# Minibinder mutations against an Enterobacter asburiae FimD/PapC protein

The target was a FimD/PapC C-terminal domain-containing protein from Enterobacter asburiae.

Target sequence: MLVTLKRPNCLPVPFGAIATSSDPVMSGIVDETGTVYLAGIGETAQISVKWGNGTGQQCRASITQQSANQTESPNGIRSVSELCQQD

Starting binder: SIRERFRELLKRLVRRNLPEDRRDLFDGFIDNFVDTVFELSDELFAIQVVQMMSIFASYIKDEELGRRLRAIGAESTSAEEFIDRIAEVLS

A model of the two together, with the target as the first chain:
Amino acid sequence: MLVTLKRPNCLPVPFGAIATSSDPVMSGIVDETGTVYLAGIGETAQISVKWGNGTGQQCRASITQQSANQTESPNGIRSVSELCQQD
Amino acid sequence: SIRERFRELLKRLVRRNLPEDRRDLFDGFIDNFVDTVFELSDELFAIQVVQMMSIFASYIKDEELGRRLRAIGAESTSAEEFIDRIAEVLS
């Protein structure tokens, strides 16, 4: 699944940030467009995104069944766009 | 520290082998990646190192070097081995 991550106020998720999921446990590198590939994640997932140890250097996104259904493309590539919010 | 050697070597690799207009982009990439990748399990760390090398190789004009970097990413069994092999490339 390709996940496009967006922060509030049009801020990008930085190139090189690491996104991790749980259940299943998976990780990927955020590319220059804010997109990460996470193999094997289902229609629902929690994604933790981190690019440093400071308070403003992480965010979280949730994939829901409604998110996955909204981005289905005819070519069979599953893509979602999710808001990544700071705690 | 291993983290700081890893960062230093990757930044030297990029400065030596990428066009100047991409160096600032990858300087930021390297900091973002290195600051967090060592928190991963050994299994995920190895996967991310492979992905990182594939990204670098895709921007490098020298196809032989790109192929060598992909191989180092896939074959290295530890951060120390990776560091040693990248240092050899830069020597």

All structures and effects on binding were computational predictions, and none was measured.

## Helix 2 and neighboring positions

The first candidate carried Thr36Val. Binder Thr36, in helix 2, lay against target Lys50, Trp51 and Gly52. Predicted affinity increased relative to the starting binder, and this became the working design, the base for further mutations. Val36 kept those contacts and added target Ile18, while binder Leu44 lost target Met26 and Ser27. Exchanging a hydroxyl for a methyl probably suited this largely nonpolar patch.

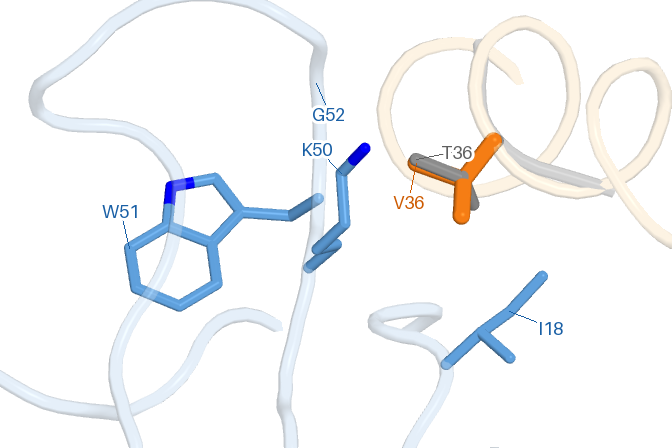
Thr36Val near target Ile18, Lys50, Trp51 and Gly52, with the old side chain gray, the new one orange and target residues blue. These views use one predicted model apiece and draw its polar contacts as dashes; the discussion ignores those that don't recur across predictions.

Leu25Met + Glu39Pro changed both ends of helix 2, where Leu25 rested on target Phe15 and Glu39 grazed target Asn53. The variant was expected to bind far more weakly than the working design and was dropped. It could not be placed reliably on the target. Proline may have disrupted the helix, although neither mutation was tested alone.

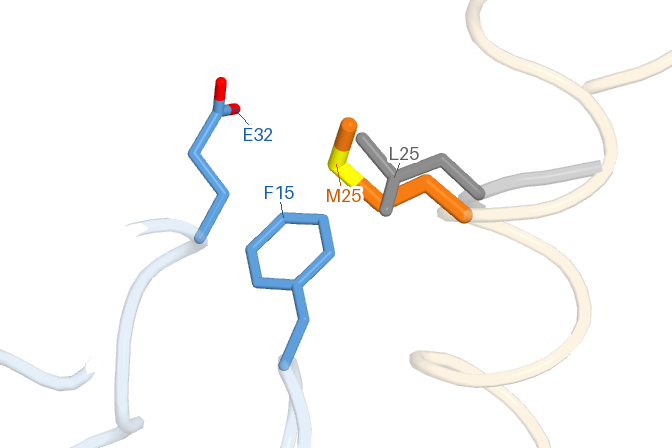
Leu25Met, overlaid on the earlier design's pose, with target Phe15 and Glu32.

Phe26Tyr added a hydroxyl to a helix 2 ring that touched target Phe15. The mutation weakened predicted affinity and was not kept. Tyr26 still met target Phe15, and binder Leu25 gained target Glu32, so the contacts did not explain the decline.

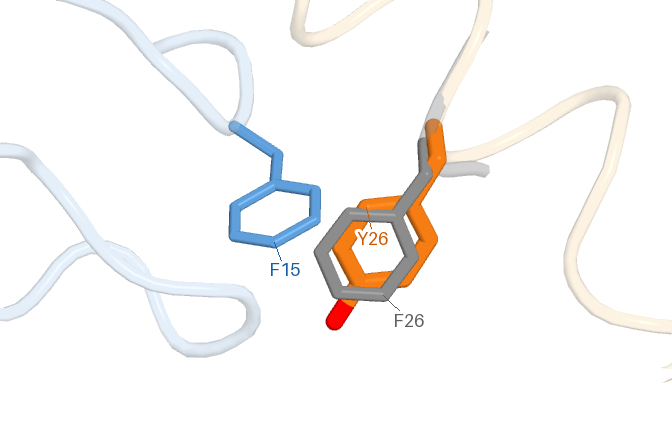
Phe26Tyr beside target Phe15.

Val37Ile + Leu40Met altered two residues resting on target Ile18, one in helix 2 and one in the following loop. In silico, the pair looked like a downgrade and was set aside. Both new side chains still reached target Ile18. Binder Gln48 now did too, but lost its packing with target Ser27 and Gly28 and its hydrogen bond to the Ser27 backbone. The larger or longer side chains may have disturbed that neighboring fit.

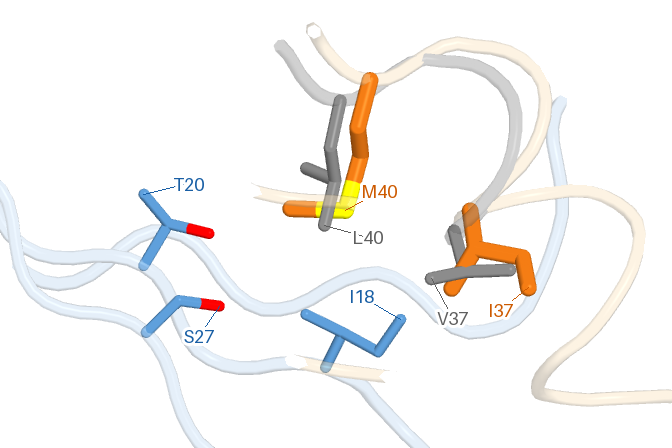
Val37Ile and Leu40Met with target Ile18, Thr20 and Ser27.

Phe29Trp + Gln48Val came next. In helix 2, Phe29 covered target Phe15, Gly16 and Ile29; in helix 3, Gln48 lay against target Ser27 and Gly28, hydrogen bonding to the serine's backbone and side chain. With the working design as baseline, the pair sharply lowered computed affinity and was rejected.

Trp29 kept the old contacts and hydrogen bonded to the target Gly16 backbone, while Val48 met target Ile18 and Ile29. Among other shifts, binder Gln51 gained a bond to the target Ser27 backbone, and binder Asn32 lost its bond to the target Phe15 backbone. Tryptophan's bulk, the removal of glutamine's polar group, or both may have outweighed the new bonds.

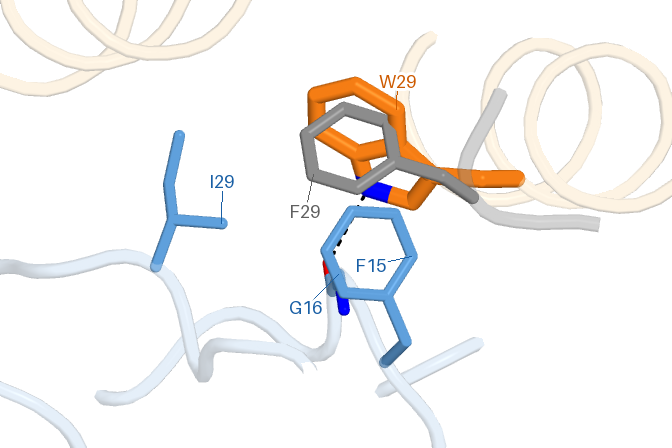
Phe29Trp with target Phe15, Gly16 and Ile29.

Leu25Ala + Phe29Met trimmed two helix 2 side chains that shared target Phe15. Predicted affinity was roughly maintained, and the working design stayed as it was. Ala25 still touched target Phe15, and Met29 kept target Phe15 and Gly16 but lost Ile29. Binder Met52 picked up target Ile29 and binder Leu44 reached target Met26, so nonpolar repacking may have compensated.

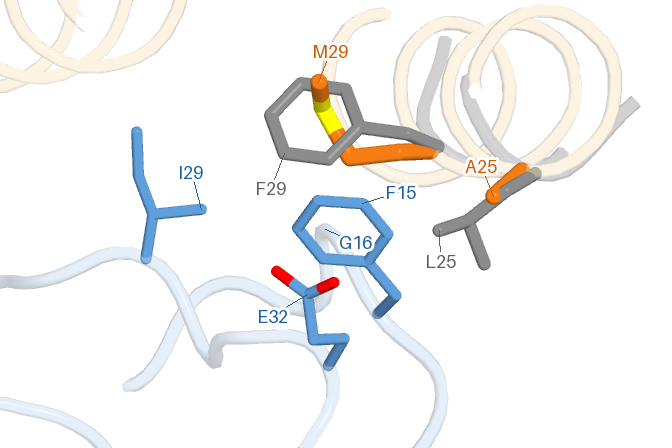
Leu25Ala and Phe29Met with target Phe15, Gly16, Ile29 and Glu32.

Phe29Tyr + Asp35Gly changed the ring over target Phe15, Gly16 and Ile29, along with a helix 2 aspartate that brushed target Asn53. The candidate was predicted to bind much more weakly than the working design and was discarded. No dependable bound arrangement emerged. A buried hydroxyl or a helix loosened by glycine could each have been responsible.

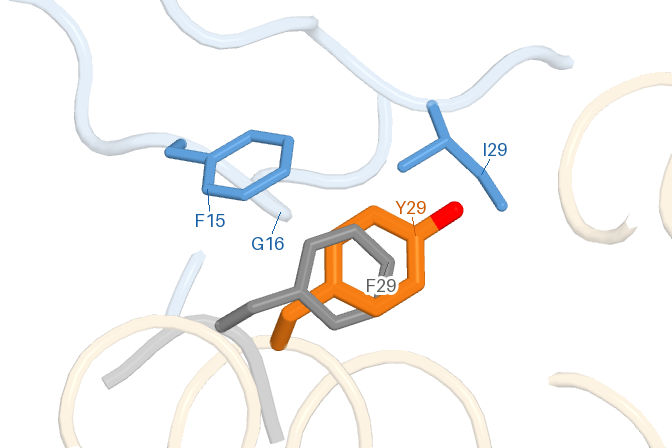
Phe29Tyr with target Phe15, Gly16 and Ile29.

Phe26Leu + Leu40Glu replaced a helix 2 contact with target Phe15 and a loop contact with target Ile18. The pair greatly weakened modelled affinity and was not retained. The binder's position became uncertain. Placing a charge beside target Ile18 was a plausible cost, but it could not be separated from the loss of the binder's Phe26 ring.

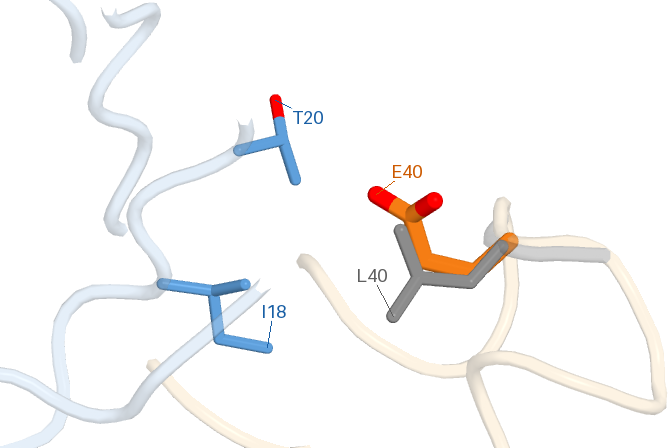
Leu40Glu, overlaid on the earlier design's pose, with target Ile18 and Thr20.

## The nonpolar patch and its margins

Leu44Glu changed a helix 3 residue that leaned on target Val25. Checked computationally, it appeared to be a downgrade, and leucine stayed. Glu44 made no lasting target contact. Binder Leu40 also lost target Ile18, and binder Gln48 lost its packing and backbone hydrogen bond with target Ser27. The leucine had probably helped seat this edge of the binder.

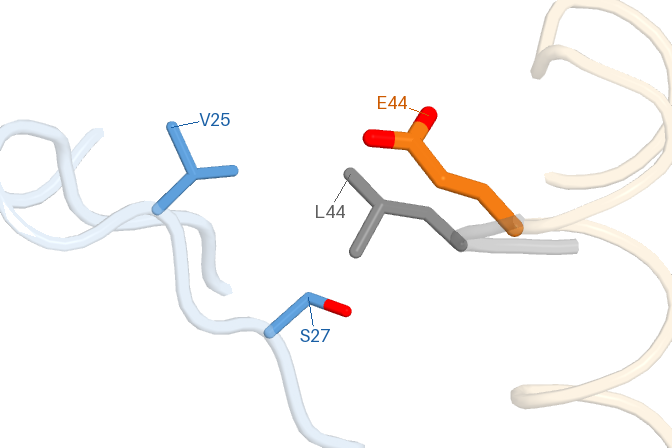
Leu44Glu with target Val25 and Ser27.

Phe29His exchanged the helix 2 ring that sat on target Phe15, Gly16 and Ile29. Against the working design, it lowered predicted affinity by a wide margin and was dropped. The complex had no trustworthy pose. As a lone mutation, it suggested that this site tolerated a polar ring poorly, consistent with the earlier acceptance of nonpolar methionine.

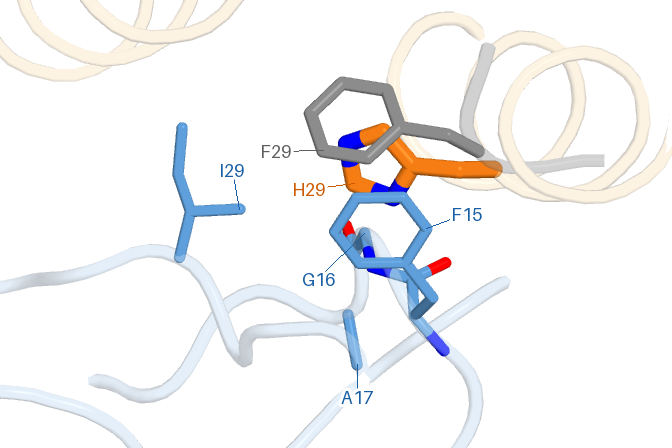
Phe29His, overlaid on the earlier design's pose, with target Phe15, Gly16, Ala17 and Ile29.

Gly28Asp added a side chain where helix 2 only skimmed target Phe15. Computed affinity held about level with the working design, and the mutation was not adopted. Asp28 was just as marginal a contact, presumably leaving its charge in solvent.

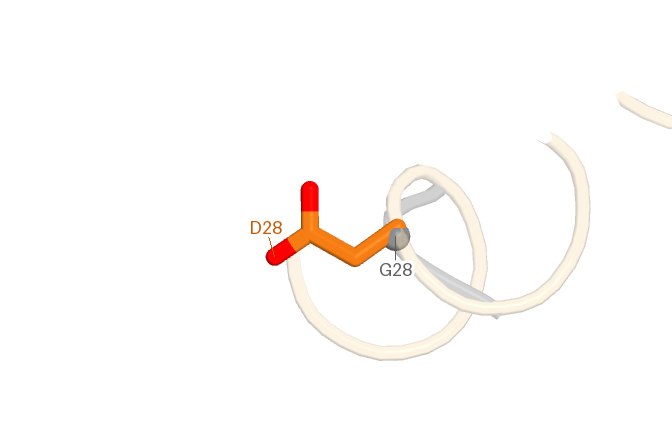
Gly28Asp, with no target residue close enough to draw.

Glu39Asp + Leu65Phe shortened the helix 2 acid that grazed target Asn53 and enlarged a helix 4 residue with no stable target contact. Binding was expected to be on par with the working design, which was left unchanged. Asp39 lightly touched target Lys50 and Asn53, and Phe65 stayed off the interface. Retaining the charge at this margin probably changed little.

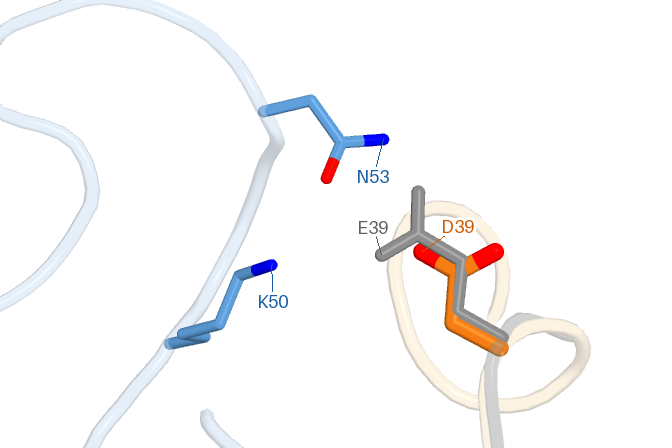
Glu39Asp with target Lys50 and Asn53.

Phe33Asn + Leu40Gln introduced two amides. Phe33, in helix 2, had covered target Ile18 and Ile29, while Leu40 met the same Ile18 from the loop. In silico, this looked like a step down and was not carried forward. Asn33 hydrogen bonded to the target Gly16 backbone, and Gln40 only brushed target Thr20. Other contacts shifted, with binder Gln48 again losing its bond to the target Ser27 backbone. The new hydrogen bond apparently could not replace the nonpolar cover over the isoleucines.

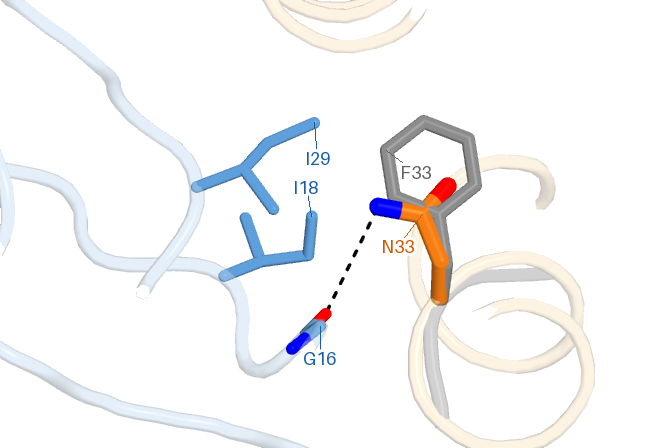
Phe33Asn with target Gly16, Ile18 and Ile29.

## Helices 2 and 3 and the binder's loops

Asp35Asn + Phe56Leu neutralized the helix 2 residue that skimmed target Asn53 and shrank a helix 3 residue without a persistent target contact. Relative to the working design, the pair raised predicted affinity, and both mutations were carried forward alongside Thr36Val.

Asn35 hydrogen bonded to the target Trp51 backbone, while Leu56 remained off the interface. Binder Phe33 gained a backbone-to-backbone hydrogen bond with target Gly16, binder Leu44 regained target Ser27, and binder Val36 lost target Gly52. Asparagine can donate a hydrogen bond where charged aspartate cannot, which offered one explanation, but internal repacking around Leu56 may also have contributed.

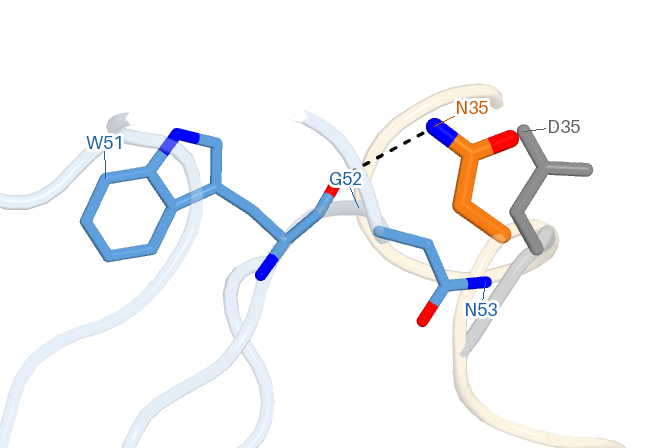
Asp35Asn with target Trp51, Gly52 and Asn53.

Met52Phe changed a helix 3 residue that just reached target Ile29. Predicted affinity decreased from that of the new working design, so methionine stayed. Phe52 made the same faint contact, while binder Phe29 lost target Ile29. The rigid ring may have displaced Phe29 without taking over its role.

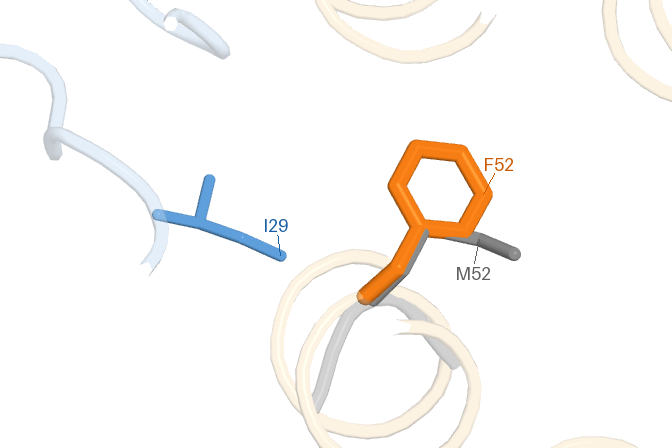
Met52Phe beside target Ile29.

Phe29Tyr + Leu44Tyr altered the helix 2 contact with target Phe15, Gly16 and Ile29 and the helix 3 contact with target Val25 and Ser27. The variant was expected to show far weaker binding than the working design and was rejected. Its placement was too uncertain to assign contacts. Both candidates containing Tyr29 had behaved this way, casting suspicion on the hydroxyl, though each carried a second mutation.

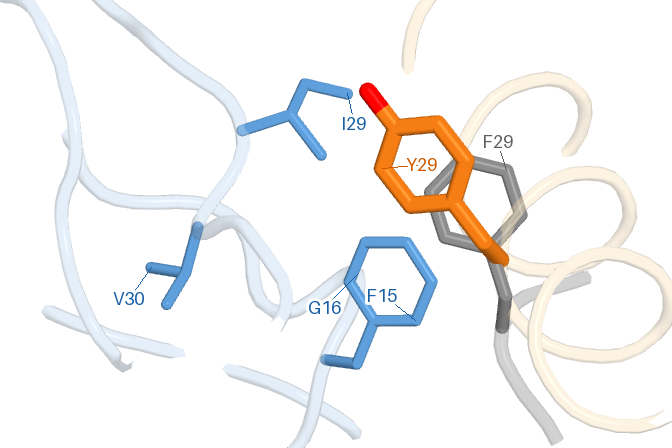
Phe29Tyr with target Phe15, Gly16, Ile29 and Val30.

Ile55Arg placed a long, charged side chain where helix 3 rested on target Ile29. It weakened computed affinity and was not kept. Arg55 touched target Phe15 and formed a salt bridge with target Glu32, but no longer met target Ile29. The ion pair was probably worth less than the nonpolar packing it replaced.

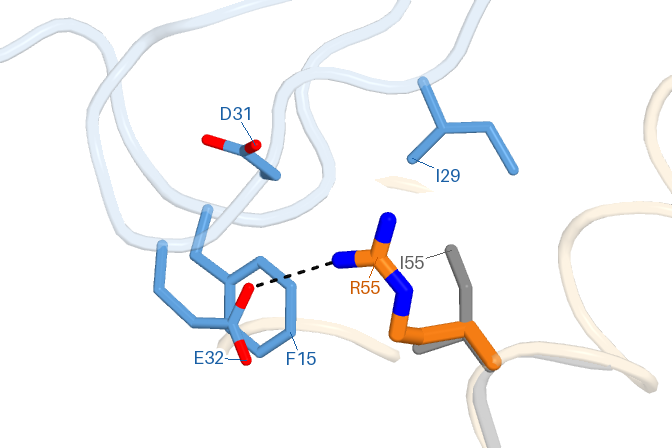
Ile55Arg with target Phe15, Ile29, Asp31 and Glu32.

Met52Phe + Ser76Ala revisited the methionine grazing target Ile29 and changed a loop serine with no regular target contact. The computed result looked like a downgrade, and neither mutation was retained. Phe52 only brushed target Ile29, and Ala76 stayed off the interface. Binder Phe29 again lost target Ile29, and binder Leu44 lost target Val25. The repeated pattern supported crowding by Phe52 as the cause.

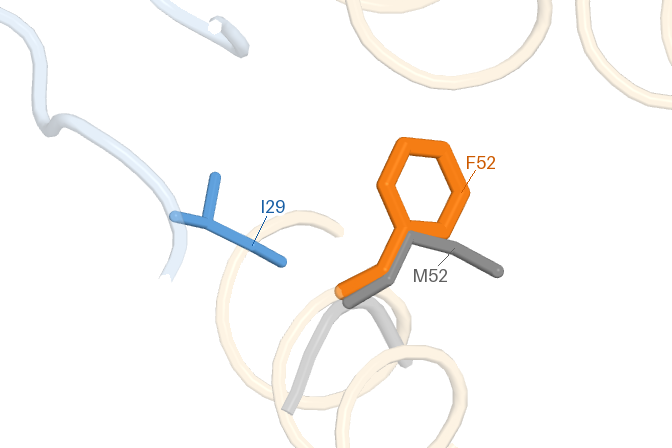
Met52Phe from the paired candidate, with target Ile29.

Ile60Val shortened a loop residue that had no sustained contact with the target. It kept predicted affinity near the working design's baseline and was not adopted. Val60 also stayed clear of the target, which probably explained why the small change mattered little.

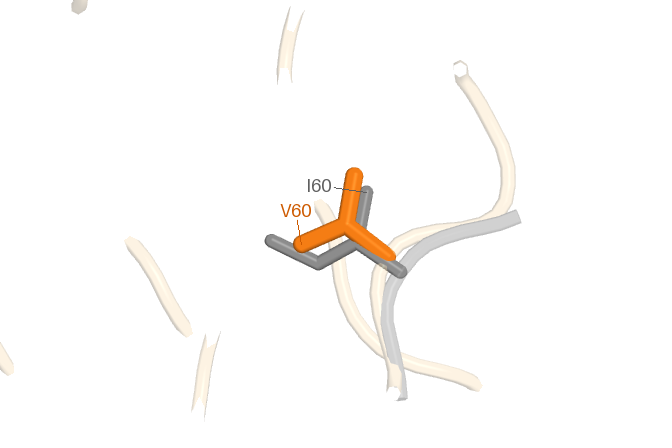
Ile60Val, with no target residue near enough to draw.

## The whole interface

The best design overall was Asp35Asn + Thr36Val + Phe56Leu. It was predicted to bind far better than the starting binder, and its interface was modelled with confidence.

Final binder: SIRERFRELLKRLVRRNLPEDRRDLFDGFIDNFVNVVFELSDELFAIQVVQMMSILASYIKDEELGRRLRAIGAESTSAEEFIDRIAEVLS

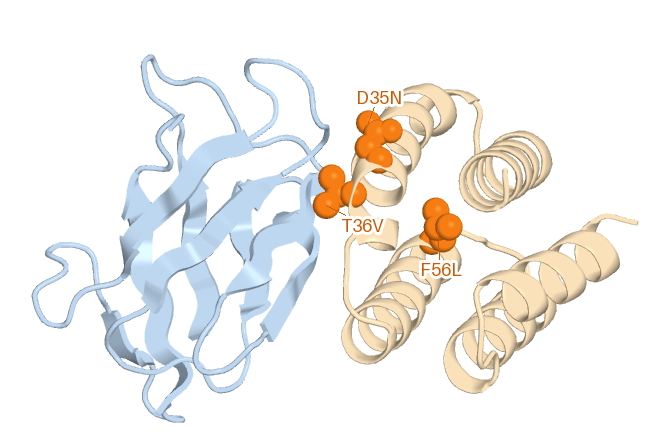
The final complex, with the target pale blue, the binder pale orange and side chains that differ from the start as orange spheres.

The predictions favored a nonpolar binder face over target Phe15, Ile18 and Ile29. Binder Phe29 and Phe33 formed its center, with Leu25 and Phe26 on target Phe15, and Ile55 on target Ile29. Binder Val36, Val37 and Leu40 surrounded target Ile18, and binder Leu44 covered target Val25. Valine was preferred to threonine at position 36, and Met29 was tolerated together with Ala25.

Around that face, the favored design used neutral amides to reach the target backbone: binder Asn32 to target Phe15, Asn35 to target Trp51, and Gln48 to target Ser27. At the rim, binder Glu39 formed a salt bridge with target Lys50 and a hydrogen bond with target Asn53, while binder Tyr59 hydrogen bonded to target Glu32. Leu56 accompanied Asn35, so their separate contributions remained unknown.

The predictions disfavored histidine at binder position 29, tyrosine at 26, glutamate at 44, phenylalanine at 52 and arginine at 55. Paired mutations argued less directly against tyrosine or tryptophan at 29, polar residues at 33 and 40, Ile37 with Met40, valine at 48, and the helix breakers Gly35 and Pro39. Candidates that gained a hydrogen bond or salt bridge while giving up nonpolar packing at binder position 33 or 55 were predicted to bind more weakly.